# A nanobody against a Rhipicephalus lipocalin

The starting design is a nanobody (VHH) modelled against the strands and adjoining loops of a lipocalin from Rhipicephalus ticks.

Target sequence: MRHGVIVAIFFVIVAHTKLTEWLFPGIHVFSHRMRDFVNTREFIWVYKTSTTSPVHCKFDSMRFIQPLFIVFNRTVLYNGVRTSVALRGHFSTRNTNRMYTMHAGHTIGIESLFFKASDSSCAVIAVQPLADRATVYADLRVRNSAIRTGPTQMCTREFSRLSRRGGSILYSPNCSRELRNALL

Starting binder: QVQLQESGGGLVQAGGSLRLSCAKSGRTSGIFTMGWFRQAPGKEREFVAAIHLVFGLPNYADSVKGRFTILRDKGMNTAYLQMNSLEPEDTAVYYCAASTSTTYFSEEYAFWGQGTQVTVSS

Structure prediction before any mutation:
């Protein structure tokens, strides 16, 4: 026997496993970890959201991260005035694409990563506020280093699958200047 | 000039429910937080609940957690206080308040309503 046959069987098994990962990158949506997207010192902008929104220039900035949670500030402009809130996101160990957002010790919503670009430059995140569980919306979020070129074609396509109608573009090239001016 | 208009107060038996409303009007563009305070006879005014109008995030006094719910409308002009499981100790004049602070849940409330009486009978 037949060491060649055993080696061939192992090669086929290994090749099939790697081929599956490379041929079906969309399958990784369920295995993409929320922590992997939010673990950055860059601002993460909400480029577009699937709901109507009265705010613009919305971004998250990490304060610090631990294995099971992140602490971050969420900032927006509303009517030319800047306002921020400190949030904590607890990463689900069972559904690693999710984090439970918390404020002042209370869970306020669930954010679920549906798609992340391979370079983590953008992601599609579903948001479910617990105060209104019937109102689920999607965000197209983009790390600051990629904001000039915008989200990838894949991120845009996956966002379109989750968005229904309407929606709001929240980022414009003037956002950094407007946010800075609003600090006065 | 910001005006706060309260409604929904009244008399209710213990265990009952009431819903207070507060609408803001006037020059409201810098108003990010609306809340409720209450003052019982012989007591100091105390915080009850507040909501950040933009983020929709509530904060509650410990004495009302689980019984009261603060909400706002999508137009960000009205805050509601749903009060369930009312007790005689909840009897007070309830004041709507609004803040111009850019800090979340600032203690500084610049605008106040006239108050609405809530009376809980045993």

Every structure and effect here comes from a computed prediction of the interface, not from measurement. Numbering runs sequentially along each chain.

The binder's CDR2 lays His52, Val54, Phe55 and Leu57 across a target surface centred on Thr83 and Val85. Binder Phe32 in CDR1 and Met76 in the framework meet target Tyr78, while Tyr104 and Phe105 in CDR3 lie against target His103.

## CDR1 and CDR2 around target Thr83

The first design has tyrosine in place of binder Phe32, which rests against target Tyr78, Val81 and Thr83. Predicted verdict: destabilizing for binding, relative to the start. No reliable pose emerges, but the added hydroxyl may be too bulky or polar for this largely nonpolar patch.

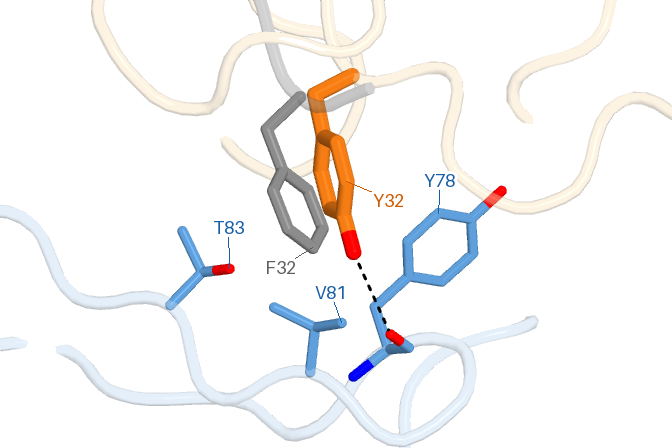
Tyrosine (orange) in place of binder Phe32 (gray), with target Tyr78, Val81 and Thr83 (blue). These views use one predicted model apiece and draw its polar contacts as dashes; some don't hold up in repeat predictions, and the text doesn't count them.

Next comes glutamine in place of binder Val54, which touches target Tyr78 and Thr83. This edit within CDR2 is predicted to strongly disfavor binding. The binder's placement becomes uncertain; a long, polar side chain probably substitutes poorly for a compact hydrophobic one.

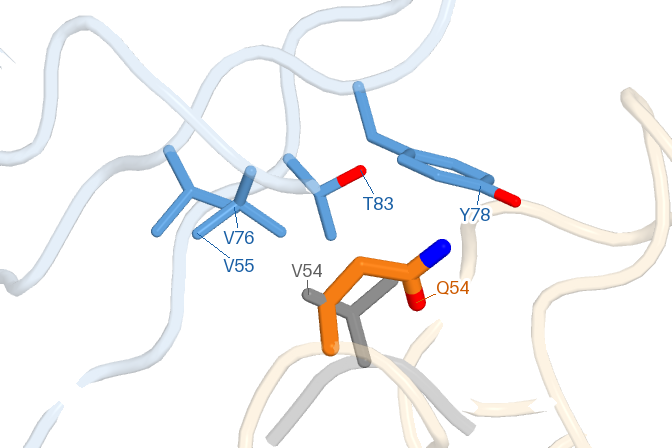
Glutamine in place of binder Val54, with target Val55, Val76, Tyr78 and Thr83.

Leucine goes in place of binder Phe55, whose ring spans target Arg74, Val76, Thr83, Ser84 and Val85. On a quick pass, it seems to hurt predicted binding. Its contacts cannot be assigned with confidence. Leucine is still hydrophobic but presumably covers less of the strands than a flat ring.

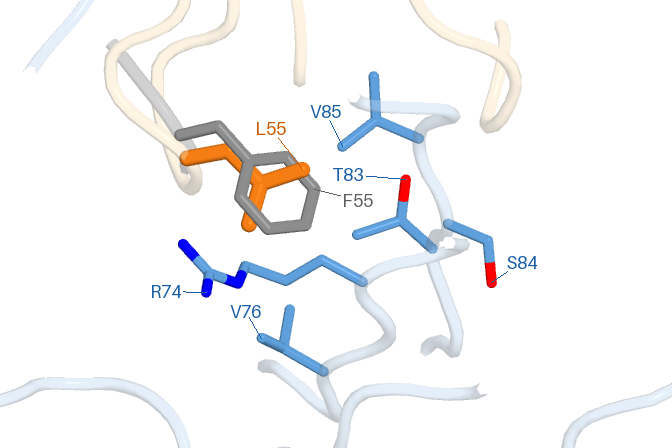
Leucine in place of binder Phe55, with target Arg74, Val76, Thr83, Ser84 and Val85.

Another design puts lysine in place of binder Phe55, over the same strands. Computed verdict: strongly destabilizing for binding. There is no dependable pose, though a positive charge would plausibly be unwelcome between the target's valines and Arg74.

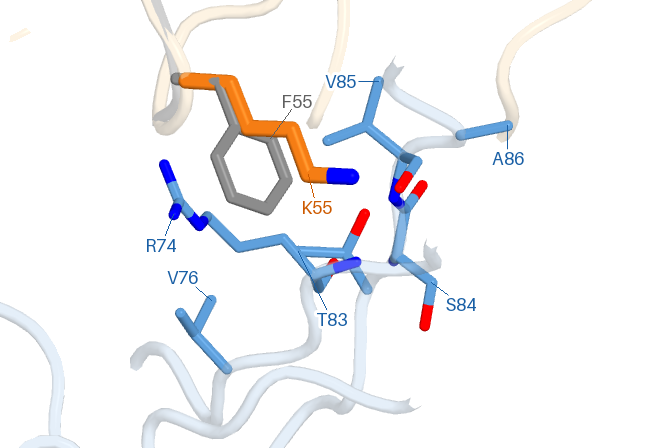
Lysine in place of binder Phe55, laid onto the earlier pose, with target Arg74, Val76, Thr83, Ser84, Val85 and Ala86.

Valine in place of binder Phe55 puts a short, branched group where the ring bridges target Val76 and Val85. The edit is expected to disfavor binding heavily. The docking is uncertain, and valine is probably too short to cover both strands.

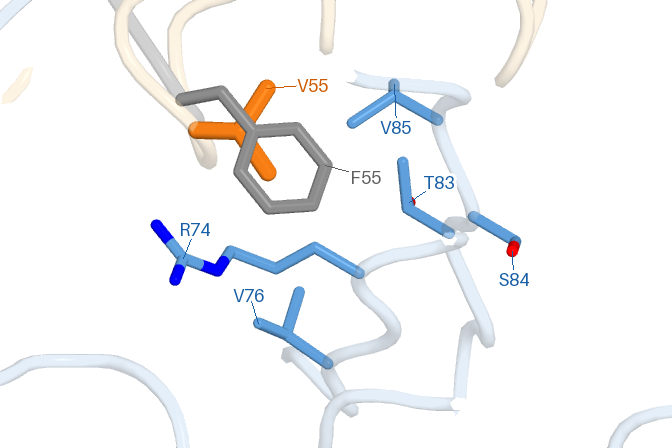
Valine in place of binder Phe55, with target Arg74, Val76, Thr83, Ser84 and Val85.

In CDR1, lysine goes in place of binder Phe32, the neighbour of target Tyr78, Val81 and Thr83. It seems to hurt modelled binding badly. No clear arrangement results, perhaps because the patch offers no acidic partner for the charge.

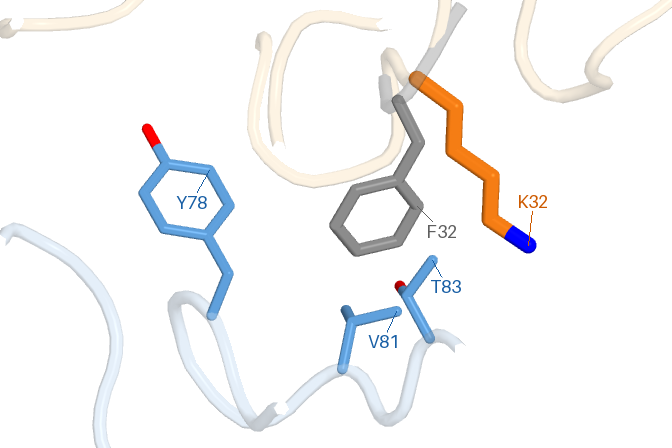
Lysine in place of binder Phe32, with target Tyr78, Val81 and Thr83.

Tyrosine in place of binder Phe55 adds a hydroxyl to the ring lying between target Arg74 and Val85. Predicted verdict: severely destabilizing for binding. With the pose in doubt, one guess is that the hydroxyl lacks room or a hydrogen-bond partner.

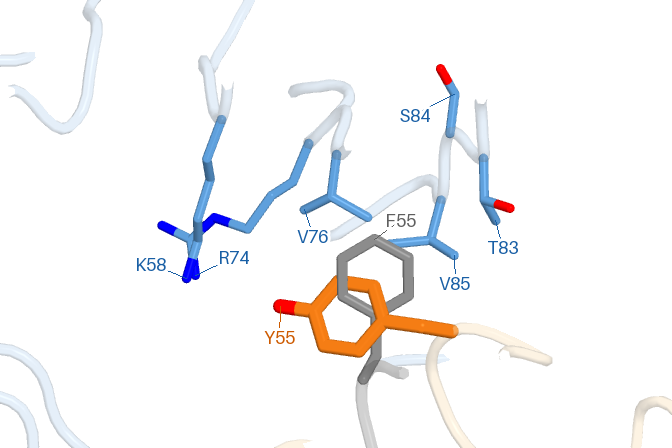
Tyrosine in place of binder Phe55, with target Lys58, Arg74, Val76, Thr83, Ser84 and Val85.

The next design has arginine in place of binder His52, which lies against target Thr83 and hydrogen-bonds to it. In the prediction, this greatly disfavors binding. The binder finds no convincing position; arginine may be too long to reproduce that close contact.

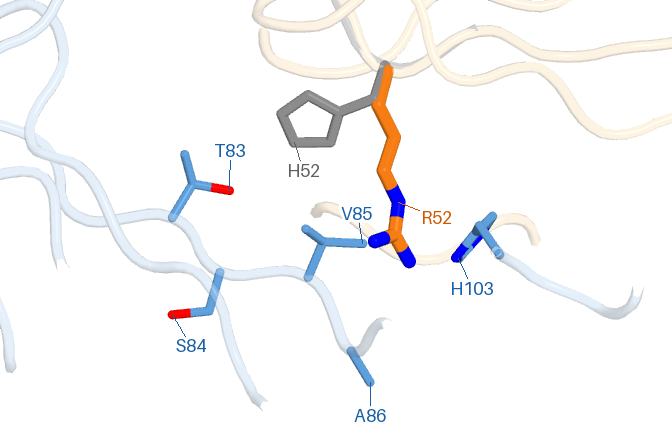
Arginine in place of binder His52, laid onto the earlier pose, with target Thr83, Ser84, Val85, Ala86 and His103.

With the start still the current lead, valine goes in place of binder Phe32, whose ring meets target Tyr78, Val81 and Thr83. The edit seems to help predicted binding, and this design becomes the current lead.

Val32 touches only target Thr83. Elsewhere, binder His52 gains contact with target Val85, and binder Thr102 hydrogen-bonds to the backbone of target Ser84. Binder Met76 leaves target Pro54, and binder Tyr104 stops packing against target His103 but keeps its hydrogen bond. A smaller nonpolar side chain may let the neighbouring loops settle onto the strand in a way that tyrosine and lysine do not.

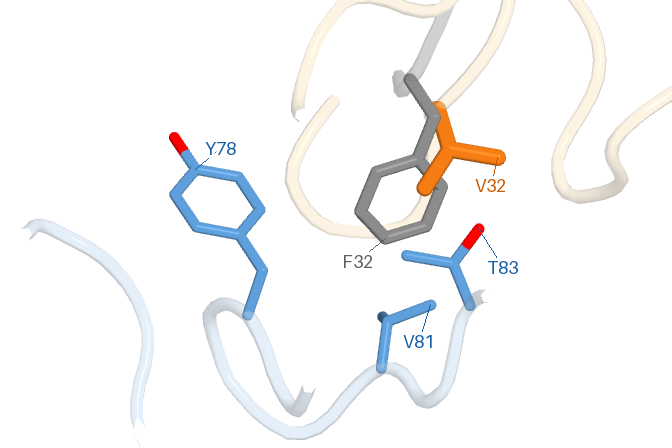
Valine in place of binder Phe32, with target Tyr78, Val81 and Thr83.

## CDR2 near target Val85 and His103

With Val32 carried forward, tyrosine goes in place of binder His52, which now touches target Val85 as well as bonding to Thr83. Computed verdict: strongly destabilizing for binding. The resulting pose is unreliable. Like arginine, tyrosine is larger than histidine and may be unable to preserve the hydrogen bond.

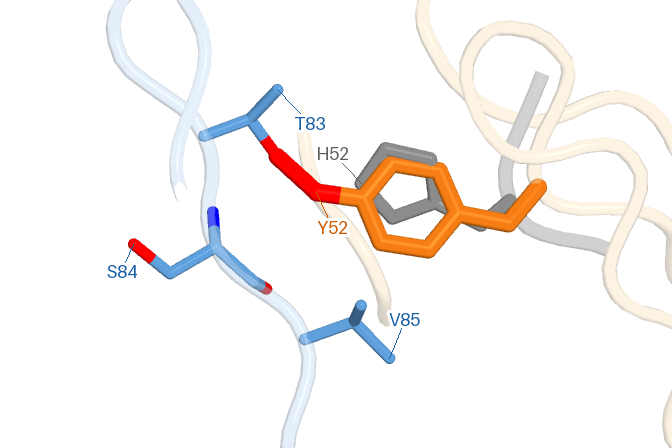
Tyrosine in place of binder His52, with target Thr83, Ser84 and Val85.

Next is tyrosine in place of binder Leu57, which sits against target Val85, His103 and Ile108. This edit within CDR2 is predicted to favor binding, so the current lead now carries Val32 and Tyr57.

Tyr57 keeps leucine's contacts, reaches target Leu87 and hydrogen-bonds to target Arg74. Binder Phe55 also picks up target Thr75, and binder Tyr60 meets target His106. The likely advantage is a ring that covers more hydrophobic surface while its hydroxyl finds a polar partner.

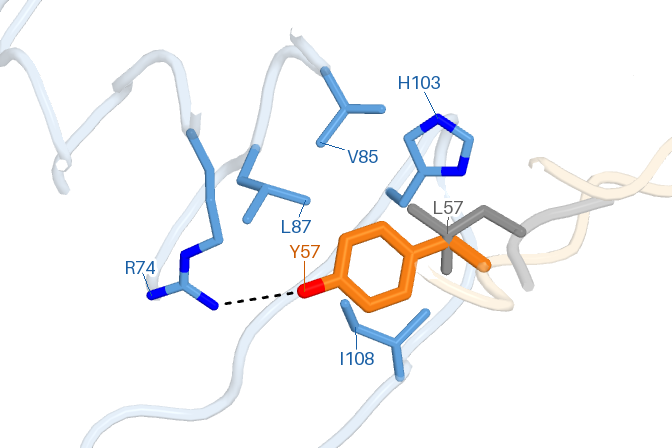
Tyrosine in place of binder Leu57, with target Arg74, Val85, Leu87, His103 and Ile108.

Arginine goes in place of binder Asn59, which touches target Ala104. On a quick pass, it seems to hurt computed binding severely. The binder adopts a different pose, in which Arg59 has no consistent target contact. The long, charged side chain may not fit beside that loop in the earlier arrangement.

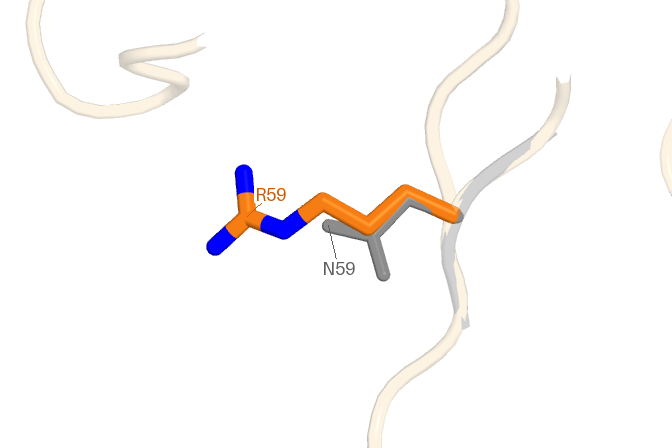
Arginine in place of binder Asn59, with the old binder laid onto the new pose and no target residue near enough to draw.

## CDR1 and CDR2 across the strand face

Tyrosine in place of binder Phe55 is now tried on the current lead, where the ring covers target Arg74 to Val76 and Thr83 to Val85. Predicted verdict: strongly destabilizing for binding. Again no trustworthy pose appears, suggesting that the carried edits do nothing to accommodate a hydroxyl here.

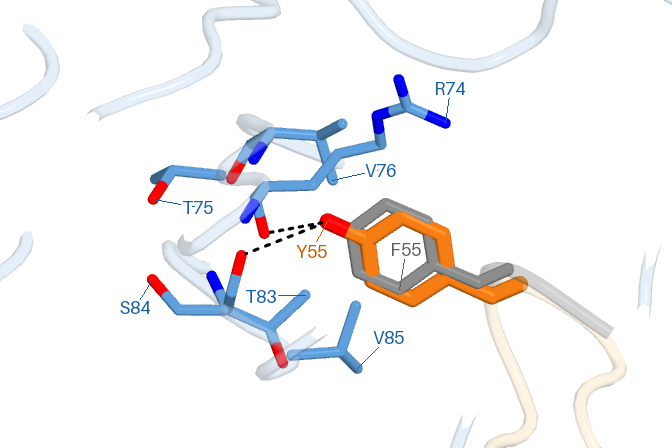
Tyrosine in place of binder Phe55, with target Arg74, Thr75, Val76, Thr83, Ser84 and Val85.

Another design has serine in place of binder Val54, which still contacts target Tyr78 and Thr83. This is expected to disfavor binding sharply, and the placement is unresolved. Since small serine and longer glutamine both fare badly, the loss of hydrophobic character is the likelier shared cause.

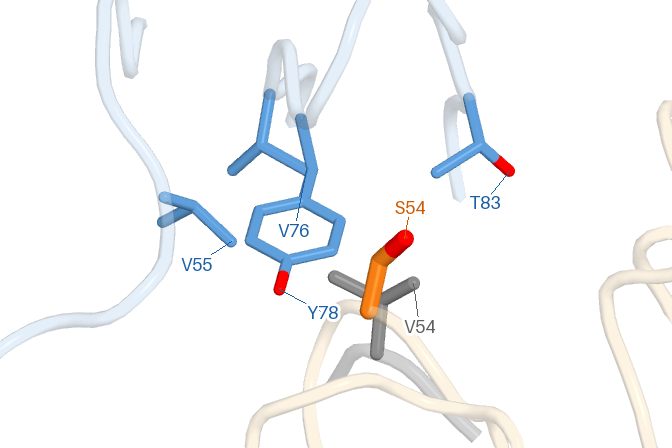
Serine in place of binder Val54, with target Val55, Val76, Tyr78 and Thr83.

Isoleucine goes in place of binder Gly30, which only grazes target Val81. It seems to hurt predicted binding greatly and leaves no well-defined pose. So faint a contact does not explain the result; CDR1 may need glycine's small size or backbone freedom.

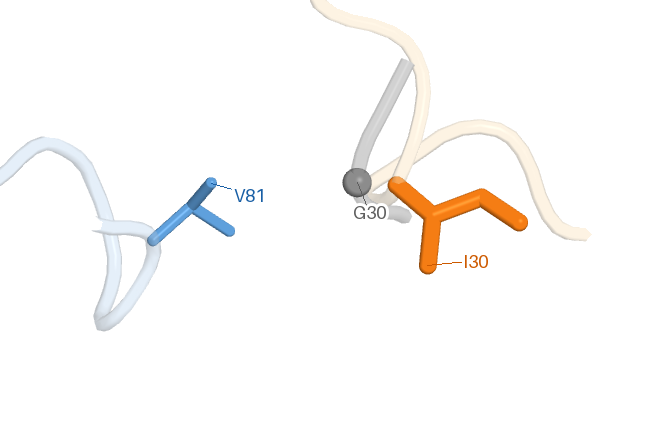
Isoleucine in place of binder Gly30, laid onto the earlier pose, with target Val81.

Next comes tryptophan in place of binder Tyr57, which hydrogen-bonds to target Arg74 and lies against Val85, Leu87, His103 and Ile108. Modelled verdict: strongly destabilizing for binding. Trp57 keeps the packing partners but loses the hydrogen bond, and binder Phe55 loses target Thr75, Thr83 and Ser84. Both the missing bond and a disturbance of Phe55 by the larger ring may contribute.

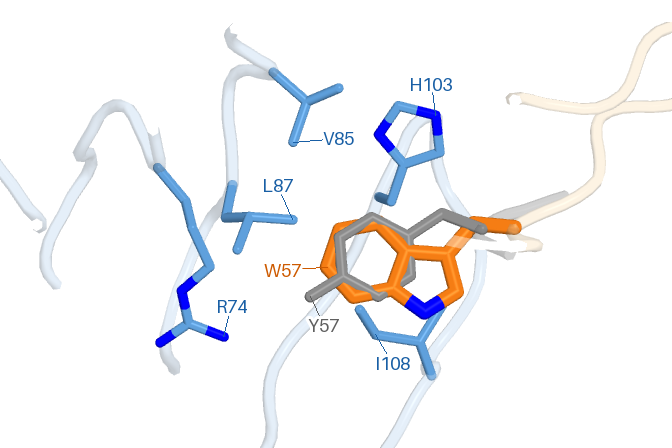
Tryptophan in place of binder Tyr57, with target Arg74, Val85, Leu87, His103 and Ile108.

Isoleucine goes in place of binder Phe55, the ring across target Arg74 to Val76 and Thr83 to Val85. The edit is predicted to strongly disfavor binding. Its contacts are uncertain, but as with leucine and valine, a branched aliphatic group apparently cannot replace the aromatic face.

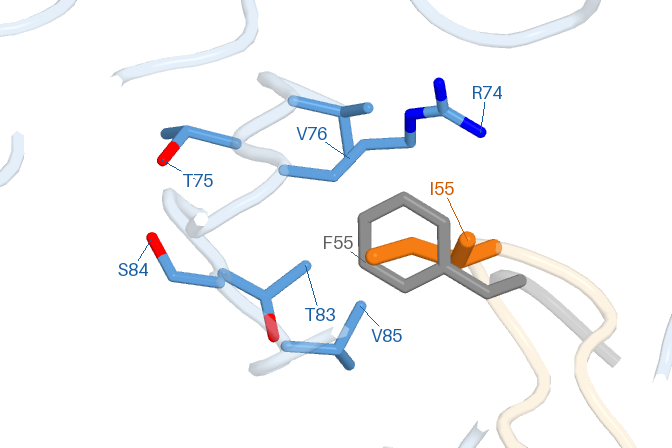
Isoleucine in place of binder Phe55, with target Arg74, Thr75, Val76, Thr83, Ser84 and Val85.

## The whole interface

The best design has valine in place of Phe32 and tyrosine in place of Leu57, and its predicted binding is far better than that of the start.

Final binder: QVQLQESGGGLVQAGGSLRLSCAKSGRTSGIVTMGWFRQAPGKEREFVAAIHLVFGYPNYADSVKGRFTILRDKGMNTAYLQMNSLEPEDTAVYYCAASTSTTYFSEEYAFWGQGTQVTVSS

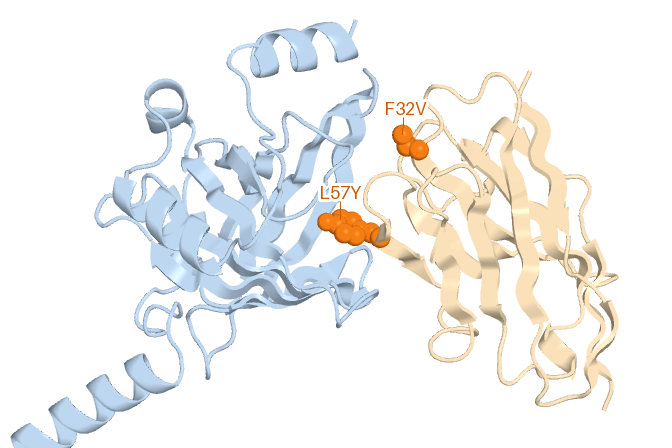
The final complex, with the target pale blue, the binder pale orange, and binder Val32 and Tyr57 as orange spheres.

The predictions favor an interface carried by CDR2. Binder position 55 wants phenylalanine across the target strands, and position 57 wants tyrosine, with its ring on the target's Val85, Leu87 and Ile108 and a hydrogen bond to Arg74. Around target Thr83, they favor a hydrogen-bonding histidine at binder position 52 and compact, nonpolar valines at 32 and 54. CDR3 adds hydrogen bonds to target Ser84 and His103.

On the binder, the predictions argue against aliphatic, charged or hydroxyl-bearing replacements at 55, polar ones at 54, larger ones at 52, tryptophan at 57, and tyrosine or lysine at 32. They also favor keeping Gly30 and Asn59, where the one bulkier replacement tried at each is costly despite the light contact.